The target was a histidine kinase from Actinomycetes, with the sequence: MTVSARSALPEVDGALSADLVTVVGNLVDNAFDAVGAGASPAWVEVEVTAEGGDVLVTVRDSGPGIEPALAREVFAQGYTTKAEHHGLGLALIHLVCTRRGGAVSVDGSTFTARLPRSTAPAVAR

The starting binder was a nanobody, numbered sequentially along its chain: QVQLQESGGGLVQAGGSLRLSCAASGSSGPILVAGWYRQAPGKQREFVAISIVTRTGYAGSVKGRFTISRDNAKNTVYLQMNSLEPEDTAVYYCNVYIRGGTYWGQGTQVTVSA

All structures and binding outcomes described here were predicted by computer rather than measured.

The first variant changed binder valine 53 and arginine 99 to isoleucine, and predicted affinity went sharply down. In the starting design, Val53 in CDR2 lay against target Val3, Ser4 and Ala5, while Arg99 in CDR3 touched target Phe32 and formed salt bridges with Asp29 and Asp33. The variant could not be placed reliably on the target. Isoleucine cannot pair with those acidic residues, a plausible cost, although neither mutation was tested alone. The starting design remained the incumbent.

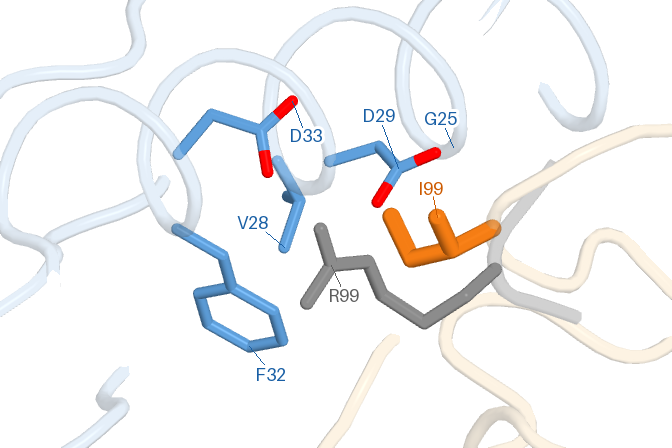
Arginine 99 to isoleucine, overlaid on the earlier pose near target Asp29, Phe32 and Asp33, with the old side chain gray, the new one orange and target residues blue. In every panel, a dashed line is a polar contact in that particular model; the text goes by what most predictions agree on, which may be fewer bonds.

With valine 53 to arginine, glycine 57 to threonine and glycine 100 to serine, the modelled complex weakened greatly. In the incumbent, binder Gly57 had grazed target Leu9, and the Gly100 backbone had hydrogen-bonded to target Asp29. No dependable binding geometry emerged. A long, charged residue at 53 may have fitted poorly beside target Val3 and Ala5, or serine may have restricted the CDR3 backbone.

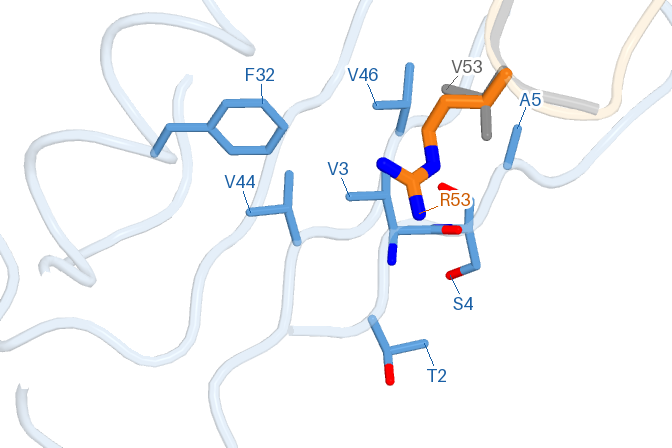
Valine 53 to arginine, overlaid on the earlier pose near target Val3, Ser4 and Ala5.

For leucine 32 to arginine, threonine 54 to glutamate and glycine 57 to leucine, the verdict on predicted binding was neutral. Binder Arg32 in CDR1 kept the contact with target Phe32 and added a salt bridge to Asp29. In CDR2, Leu57 settled against target Leu9 and Glu54 only brushed target Val3, while Val53 lost target Ser4. The added contacts brought no net benefit, and the mutations were not retained.

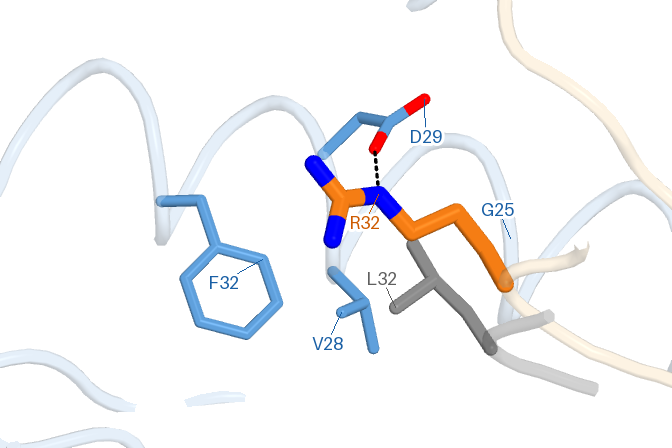
Leucine 32 to arginine, with target Val28, Asp29 and Phe32.

The predicted effect of serine 28 to threonine, arginine 55 to valine and threonine 102 to alanine was, in a word, neutral. Binder position 28 made no lasting contact in either form. Val55 extended its position's contact from target Ala5 to Arg6 and Ser7, whereas the shorter Ala102 nearly lost target Thr22. Binder Tyr37 also lost its hydrogen bond to the target Ala18 backbone, and Val53 lost target Ser4. Gains and losses may have cancelled, and the incumbent stood.

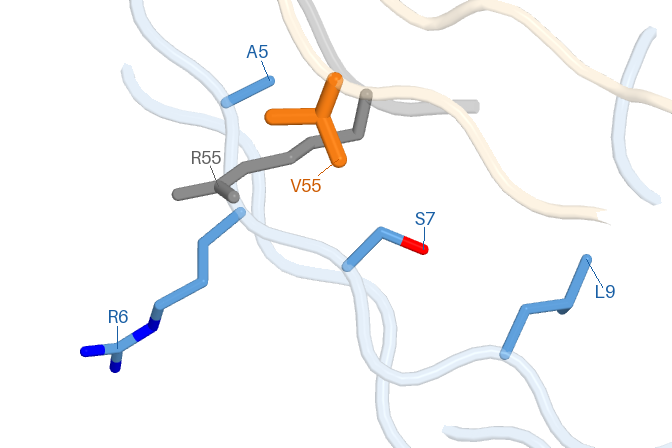
Arginine 55 to valine, with target Ala5, Arg6, Ser7 and Leu9.

The variant carrying arginine 99 to tyrosine and threonine 102 to isoleucine was predicted to be a severely impaired binder. It had no well-defined position on the target, so it was unclear whether Ile102 could take over the contact with target Thr22. Tyrosine offers a broad packing surface but no positive charge, which again suggested a need for salt bridges to target Asp29 or Asp33.

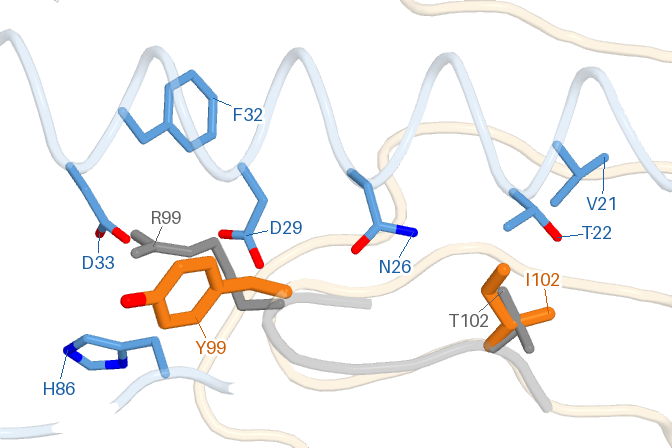
Arginine 99 to tyrosine and threonine 102 to isoleucine, overlaid on the earlier pose near target Thr22, Asp29, Phe32 and Asp33.

The binder with valine 33 to tryptophan and isoleucine 52 to leucine was a far weaker predicted hit than the incumbent. Binder Val33 had rested on Val21 and Val24 of the target helix, and Ile52 on target Leu9 and Val24. The variant gave no trustworthy pose. The bulky indole may have overfilled this hydrophobic patch, though the altered branching at 52 could also have contributed.

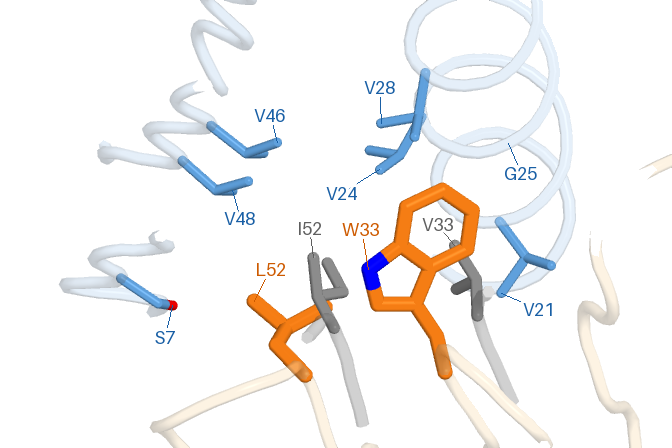
Valine 33 to tryptophan and isoleucine 52 to leucine, with target Val21, Val24, Val28 and Val48.

After mutation of tyrosine 97 to methionine and arginine 99 to isoleucine, predicted affinity fell steeply. Binder Tyr97 had lain over target Gly25, where the absence of a side chain leaves room for a ring, and had hydrogen-bonded to target Asn26 and Asp29. The new contacts could not be assigned, but the mutations stripped both the hydroxyl and the charge that had matched this polar stretch of helix.

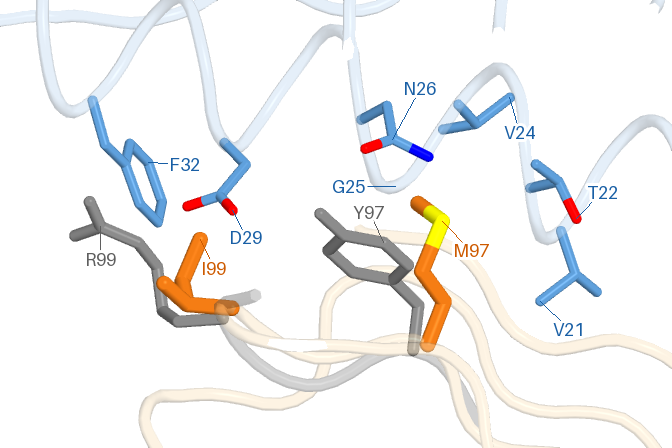
Tyrosine 97 to methionine and arginine 99 to isoleucine, overlaid on the earlier pose near target Gly25, Asn26, Asp29 and Phe32.

Owing to tyrosine 97 to phenylalanine together with arginine 99 to tyrosine, the predicted complex became much weaker. Its geometry was again uncertain. Phenylalanine preserved the ring at 97 but lacked the hydroxyl for bonding to target Asn26 and Asp29. Aromatic bulk at these two positions apparently could not replace their polar interactions.

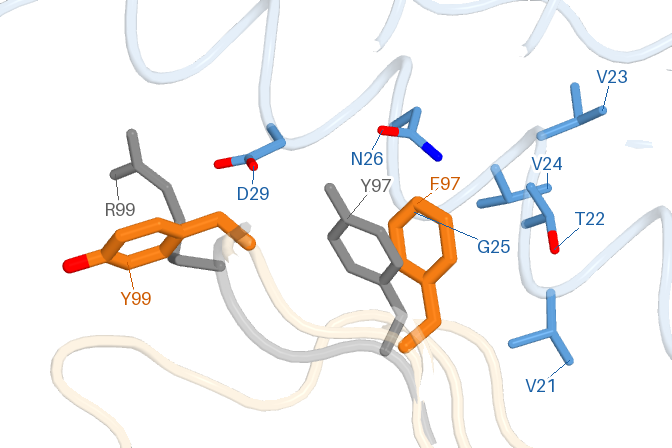
Tyrosine 97 to phenylalanine and arginine 99 to tyrosine, overlaid on the earlier pose near target Gly25, Asn26 and Asp29.

For arginine 55 to proline and tyrosine 97 to isoleucine, the computed verdict was unfavorable. No reliable pose was found even though binder Arg99 was intact. Isoleucine could not reproduce the tyrosine's hydrogen bonds, and proline may have distorted CDR2 beside target Ala5. Either could have accounted for the decline.

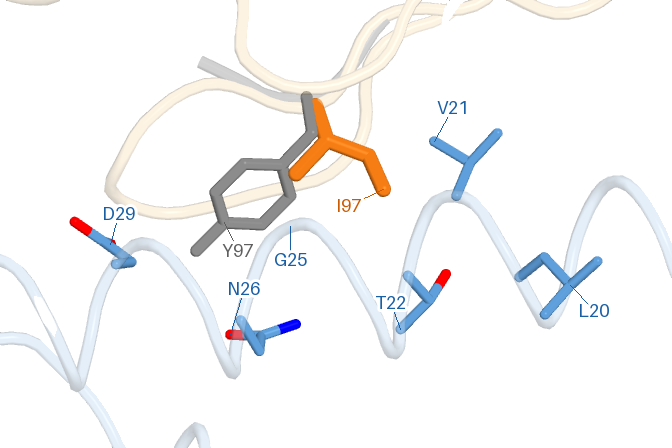
Tyrosine 97 to isoleucine, overlaid on the earlier pose near target Gly25, Asn26 and Asp29.

Threonine 54 to serine with arginine 55 to valine was best summed up as neutral for predicted binding. Binder Ser54, like the threonine, only skimmed target Ala5. Val55 again spread along target Ala5, Arg6 and Ser7, and Val53 again lost target Ser4. The positive charge at 55 thus appeared dispensable, but the starting design remained the incumbent.

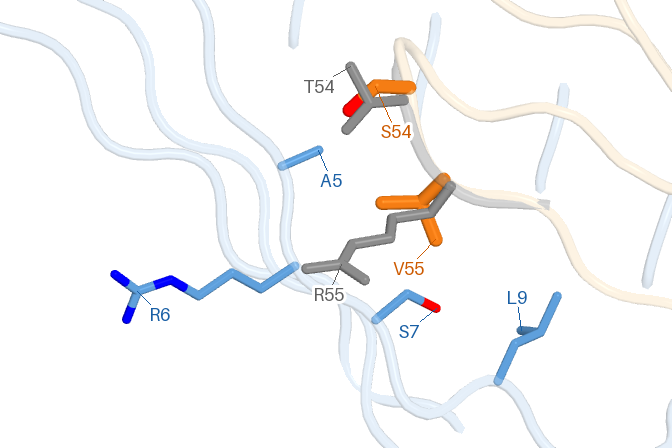
Arginine 55 to valine and threonine 54 to serine, with target Ala5, Arg6, Ser7 and Leu9.

The variant combining leucine 32 to tyrosine, arginine 55 to valine and threonine 102 to valine was predicted to be an improved binder. Tyr32 reached target Val3 as well as Phe32, Val55 met target Ser7 and Leu9 in place of Ala5, and Val102 kept the contact with target Thr22. Binder Phe47, Ile50 and Ile52 gained contacts with target Asp13, Ser17 and Val48, respectively. Broader packing probably helped. Because Val55 had appeared in two neutral variants, the benefit may have depended on the other mutations. All three were carried forward in the new incumbent.

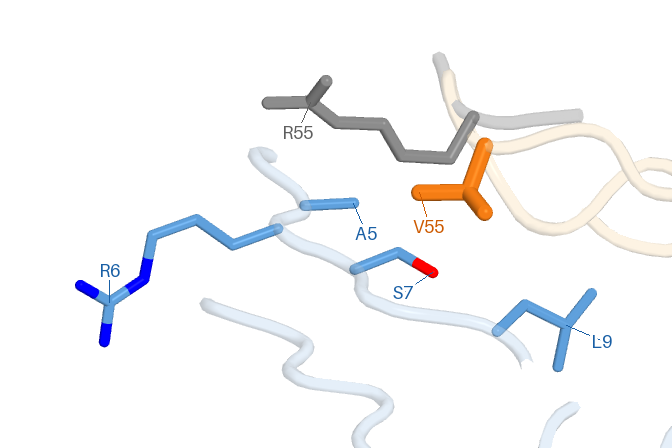
Arginine 55 to valine, with target Ala5, Arg6, Ser7 and Leu9.

The binder with tyrosine 32 to isoleucine and asparagine 95 to valine was a weaker predicted hit than that incumbent. Ile32 held target Phe32 but exchanged Val3 for Val28. Binder Asn95 had lightly touched target Ala18 and Val21, whereas Val95 made no persistent contact. Although Arg99 regained target Phe32, framework Tyr37 lost its packing against target Gly14 and Ser17, and Val102 lost target Thr22. This suggested a looser fit along the helix.

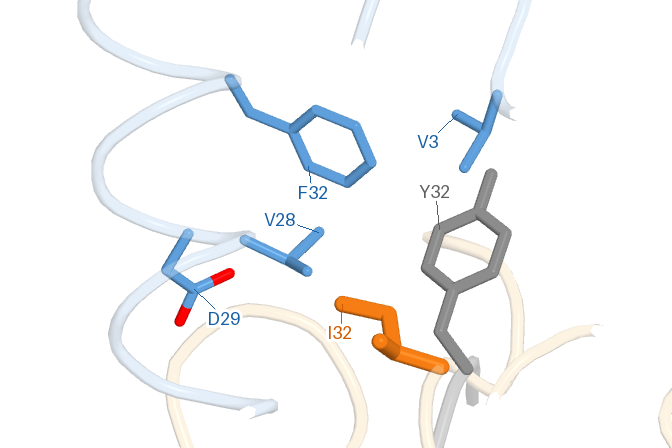
Tyrosine 32 to isoleucine, with target Val3, Val28, Asp29 and Phe32.

With isoleucine 52 to lysine and arginine 99 to leucine, predicted affinity dropped sharply. Binder Ile52 had been seated against target Val24 and Val48, a nonpolar site likely to disfavor a charge, and leucine at 99 could not maintain the salt bridges to target Asp29 and Asp33. No convincing arrangement emerged, and the two possible costs could not be separated.

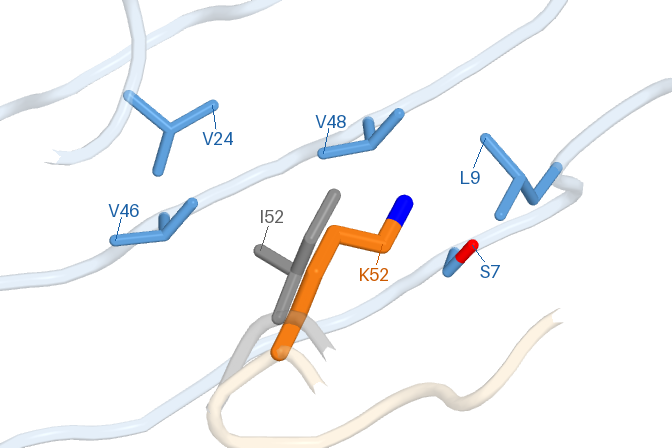
Isoleucine 52 to lysine, overlaid on the earlier pose near target Leu9, Val24 and Val48.

Owing to tyrosine 32 to arginine and glycine 57 to aspartate, the modelled complex strengthened. Arg32 gave up target Val3 but stayed against Phe32 and formed a salt bridge with Asp29. Where glycine had scarcely reached target Leu9, Asp57 lay against it and hydrogen-bonded to its backbone and to target Ser7. Among shifts elsewhere, binder Val53 and Trp104 gained target Val28 and Ala18, respectively, while Ile52 lost target Val24. Arg32 had earlier been part of a neutral variant with Leu57, so the polar bonds at 57 may have mattered, although the backgrounds differed. Both mutations entered the incumbent.

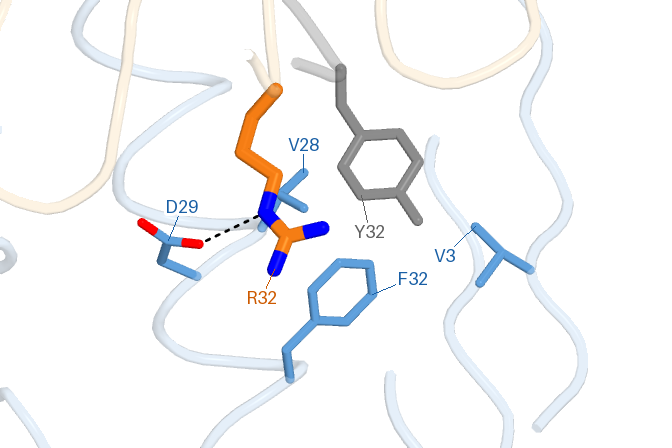
Tyrosine 32 to arginine, with target Val3, Val28, Asp29 and Phe32.

For threonine 56 to glutamate and glycine 101 to arginine, the verdict on predicted binding was favorable. Neither position made sustained contact with the target before or after. Binder Asn95 gained packing against target Val21, but Tyr37 lost its hydrogen bonds to the backbone of target Ser17 and Ala18, and Arg99 no longer lay against target Asp29. These contacts did not explain the improvement. The variant became the incumbent.

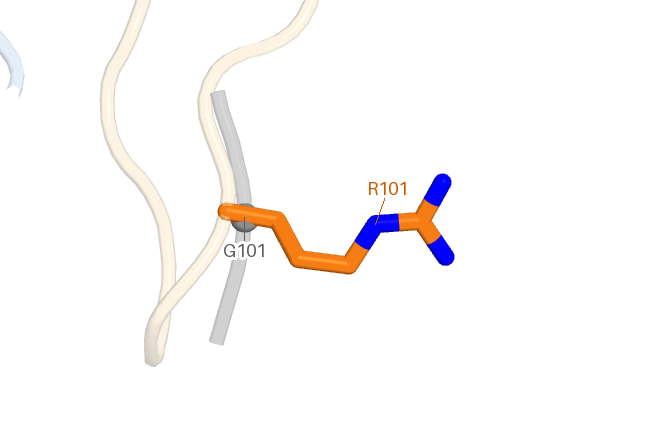
Glycine 101 to arginine, with no target residue near enough to be drawn.

Glycine 35 to alanine with valine 55 to threonine was, in short, neutral in the predictions. Ala35 remained at the fringe of target Val21, while Thr55 kept target Ala5 and Arg6 and added Ser7. Binder Tyr37 and Thr54 gained hydrogen bonds to the target backbone, but Ile50 and Asn95 lost target Val21 and Trp104 lost target Ala18. The exchange of packing for hydrogen bonds appeared even, and neither mutation was kept.

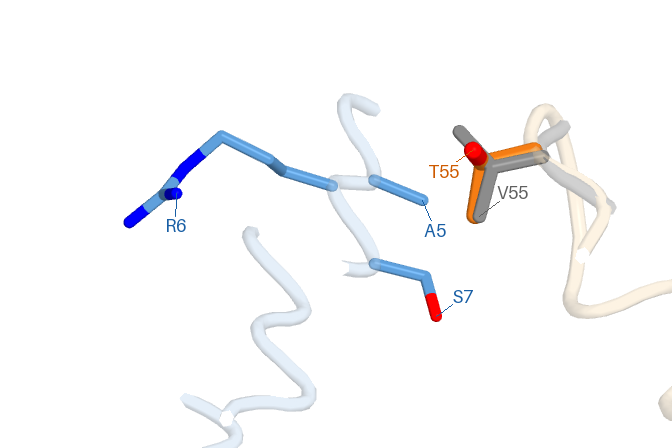
Valine 55 to threonine, with target Ala5, Arg6 and Ser7.

The variant with aspartate 57 to asparagine and valine 102 to threonine was predicted to be an impaired binder. Asn57 still bonded to target Ser7 and touched Leu9, but lost the hydrogen bond to the Leu9 backbone, perhaps because an amide is a weaker acceptor than a carboxylate. The more polar Thr102 kept target Thr22 but lost Val21. Binder Phe47, Ile52 and Asn95 also shed packing contacts, and the decline could not be assigned to one mutation.

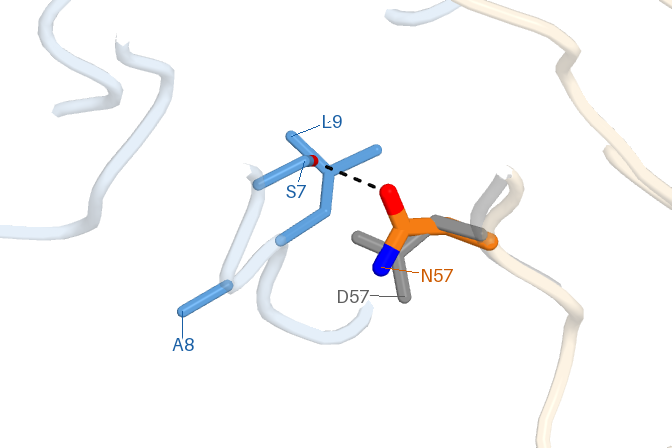
Aspartate 57 to asparagine, with target Ser7, Ala8 and Leu9.

The binder with arginine 32 to phenylalanine and glycine 35 to serine was computed to be a weaker hit than the incumbent. The new ring maintained contact with target Phe32 but could not form the salt bridge to target Asp29, and Ser35 hardly reached target Val21. Binder Tyr37 regained hydrogen bonds to the target backbone and Val53 regained target Val3, while Ile50 and Asn95 lost target Val21. The lost charge pair and helix packing probably outweighed the gains.

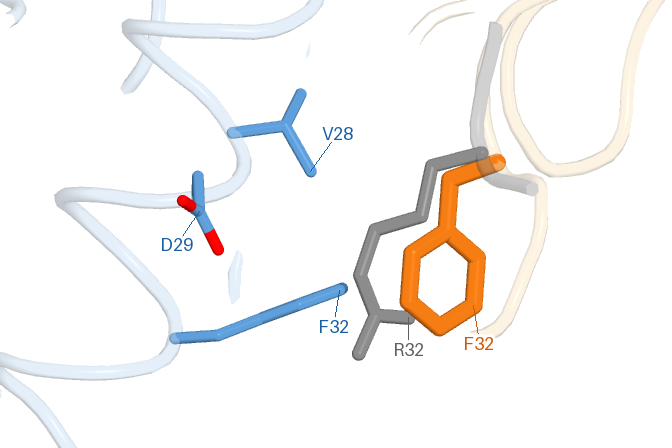
Binder arginine 32 to phenylalanine, with target Val28, Asp29 and Phe32.

After mutation of glycine 35 to aspartate and arginine 99 to tyrosine, predicted affinity was far lower. Asp35 touched target Val21 and hydrogen-bonded to Ser17, but binder Tyr37 lost its own bond to that serine and its packing against target Gly14 and Ser17, suggesting that it had been displaced. Tyr99 only grazed target Asp29, and the salt bridge to Asp33 was gone. The incumbent was retained.

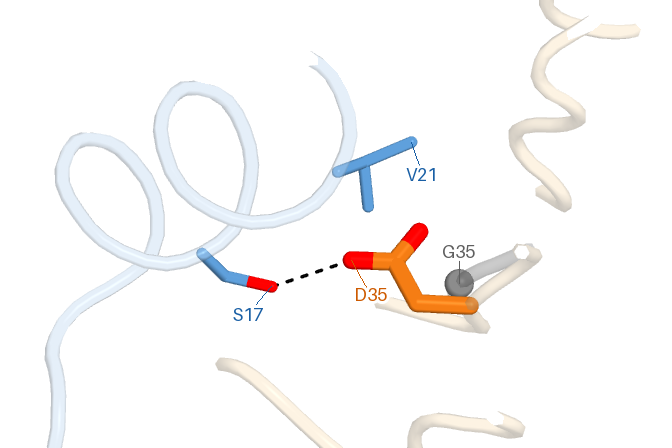
Glycine 35 to aspartate, with target Ser17 and Val21.

The best design overall carried leucine 32 to arginine, arginine 55 to valine, threonine 56 to glutamate, glycine 57 to aspartate, glycine 101 to arginine and threonine 102 to valine. It was predicted to bind far better than the starting nanobody, and its interface was modelled with confidence.

Its sequence was: QVQLQESGGGLVQAGGSLRLSCAASGSSGPIRVAGWYRQAPGKQREFVAISIVTVEDYAGSVKGRFTISRDNAKNTVYLQMNSLEPEDTAVYYCNVYIRGRVYWGQGTQVTVSA

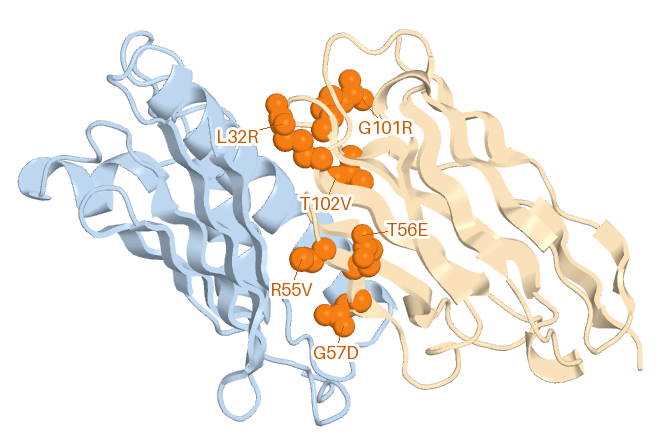
The whole final complex, with the target pale blue, the binder pale orange and the side chains that differ from the start shown as orange spheres.

Taken together, the predictions favored positive charge facing the acidic end of the target helix, with binder Arg32 paired to target Asp29 and binder Arg99 to target Asp33. Alongside them, binder Tyr97 supplied a ring over target Gly25 and hydrogen bonds to Asn26 and Asp29. Every variant that replaced Arg99 fared far worse, and every one that replaced Tyr97 declined, although each carried another mutation too.

Against the target's Val21, Val24, Val28 and Val48, the predictions favored branched aliphatic side chains, provided by binder Val33, Ile50, Ile52, Val53 and Val102. The framework aromatics Tyr37, Phe47 and Trp104 covered the start of the target helix and the preceding loop. Aspartate at binder position 57 suited target Ser7 and the Leu9 backbone, while positions 54 and 55 tolerated several side chains. Binder Glu56 and Arg101 were favored as a pair without direct contact. The changes to avoid, as inferred from combined mutations, were removing the charge at 99 or the tyrosine at 97, giving up Arg32 or Asp57 once both were present, and introducing a bulky ring at 33, a charge at 35 or 52, or proline at 55.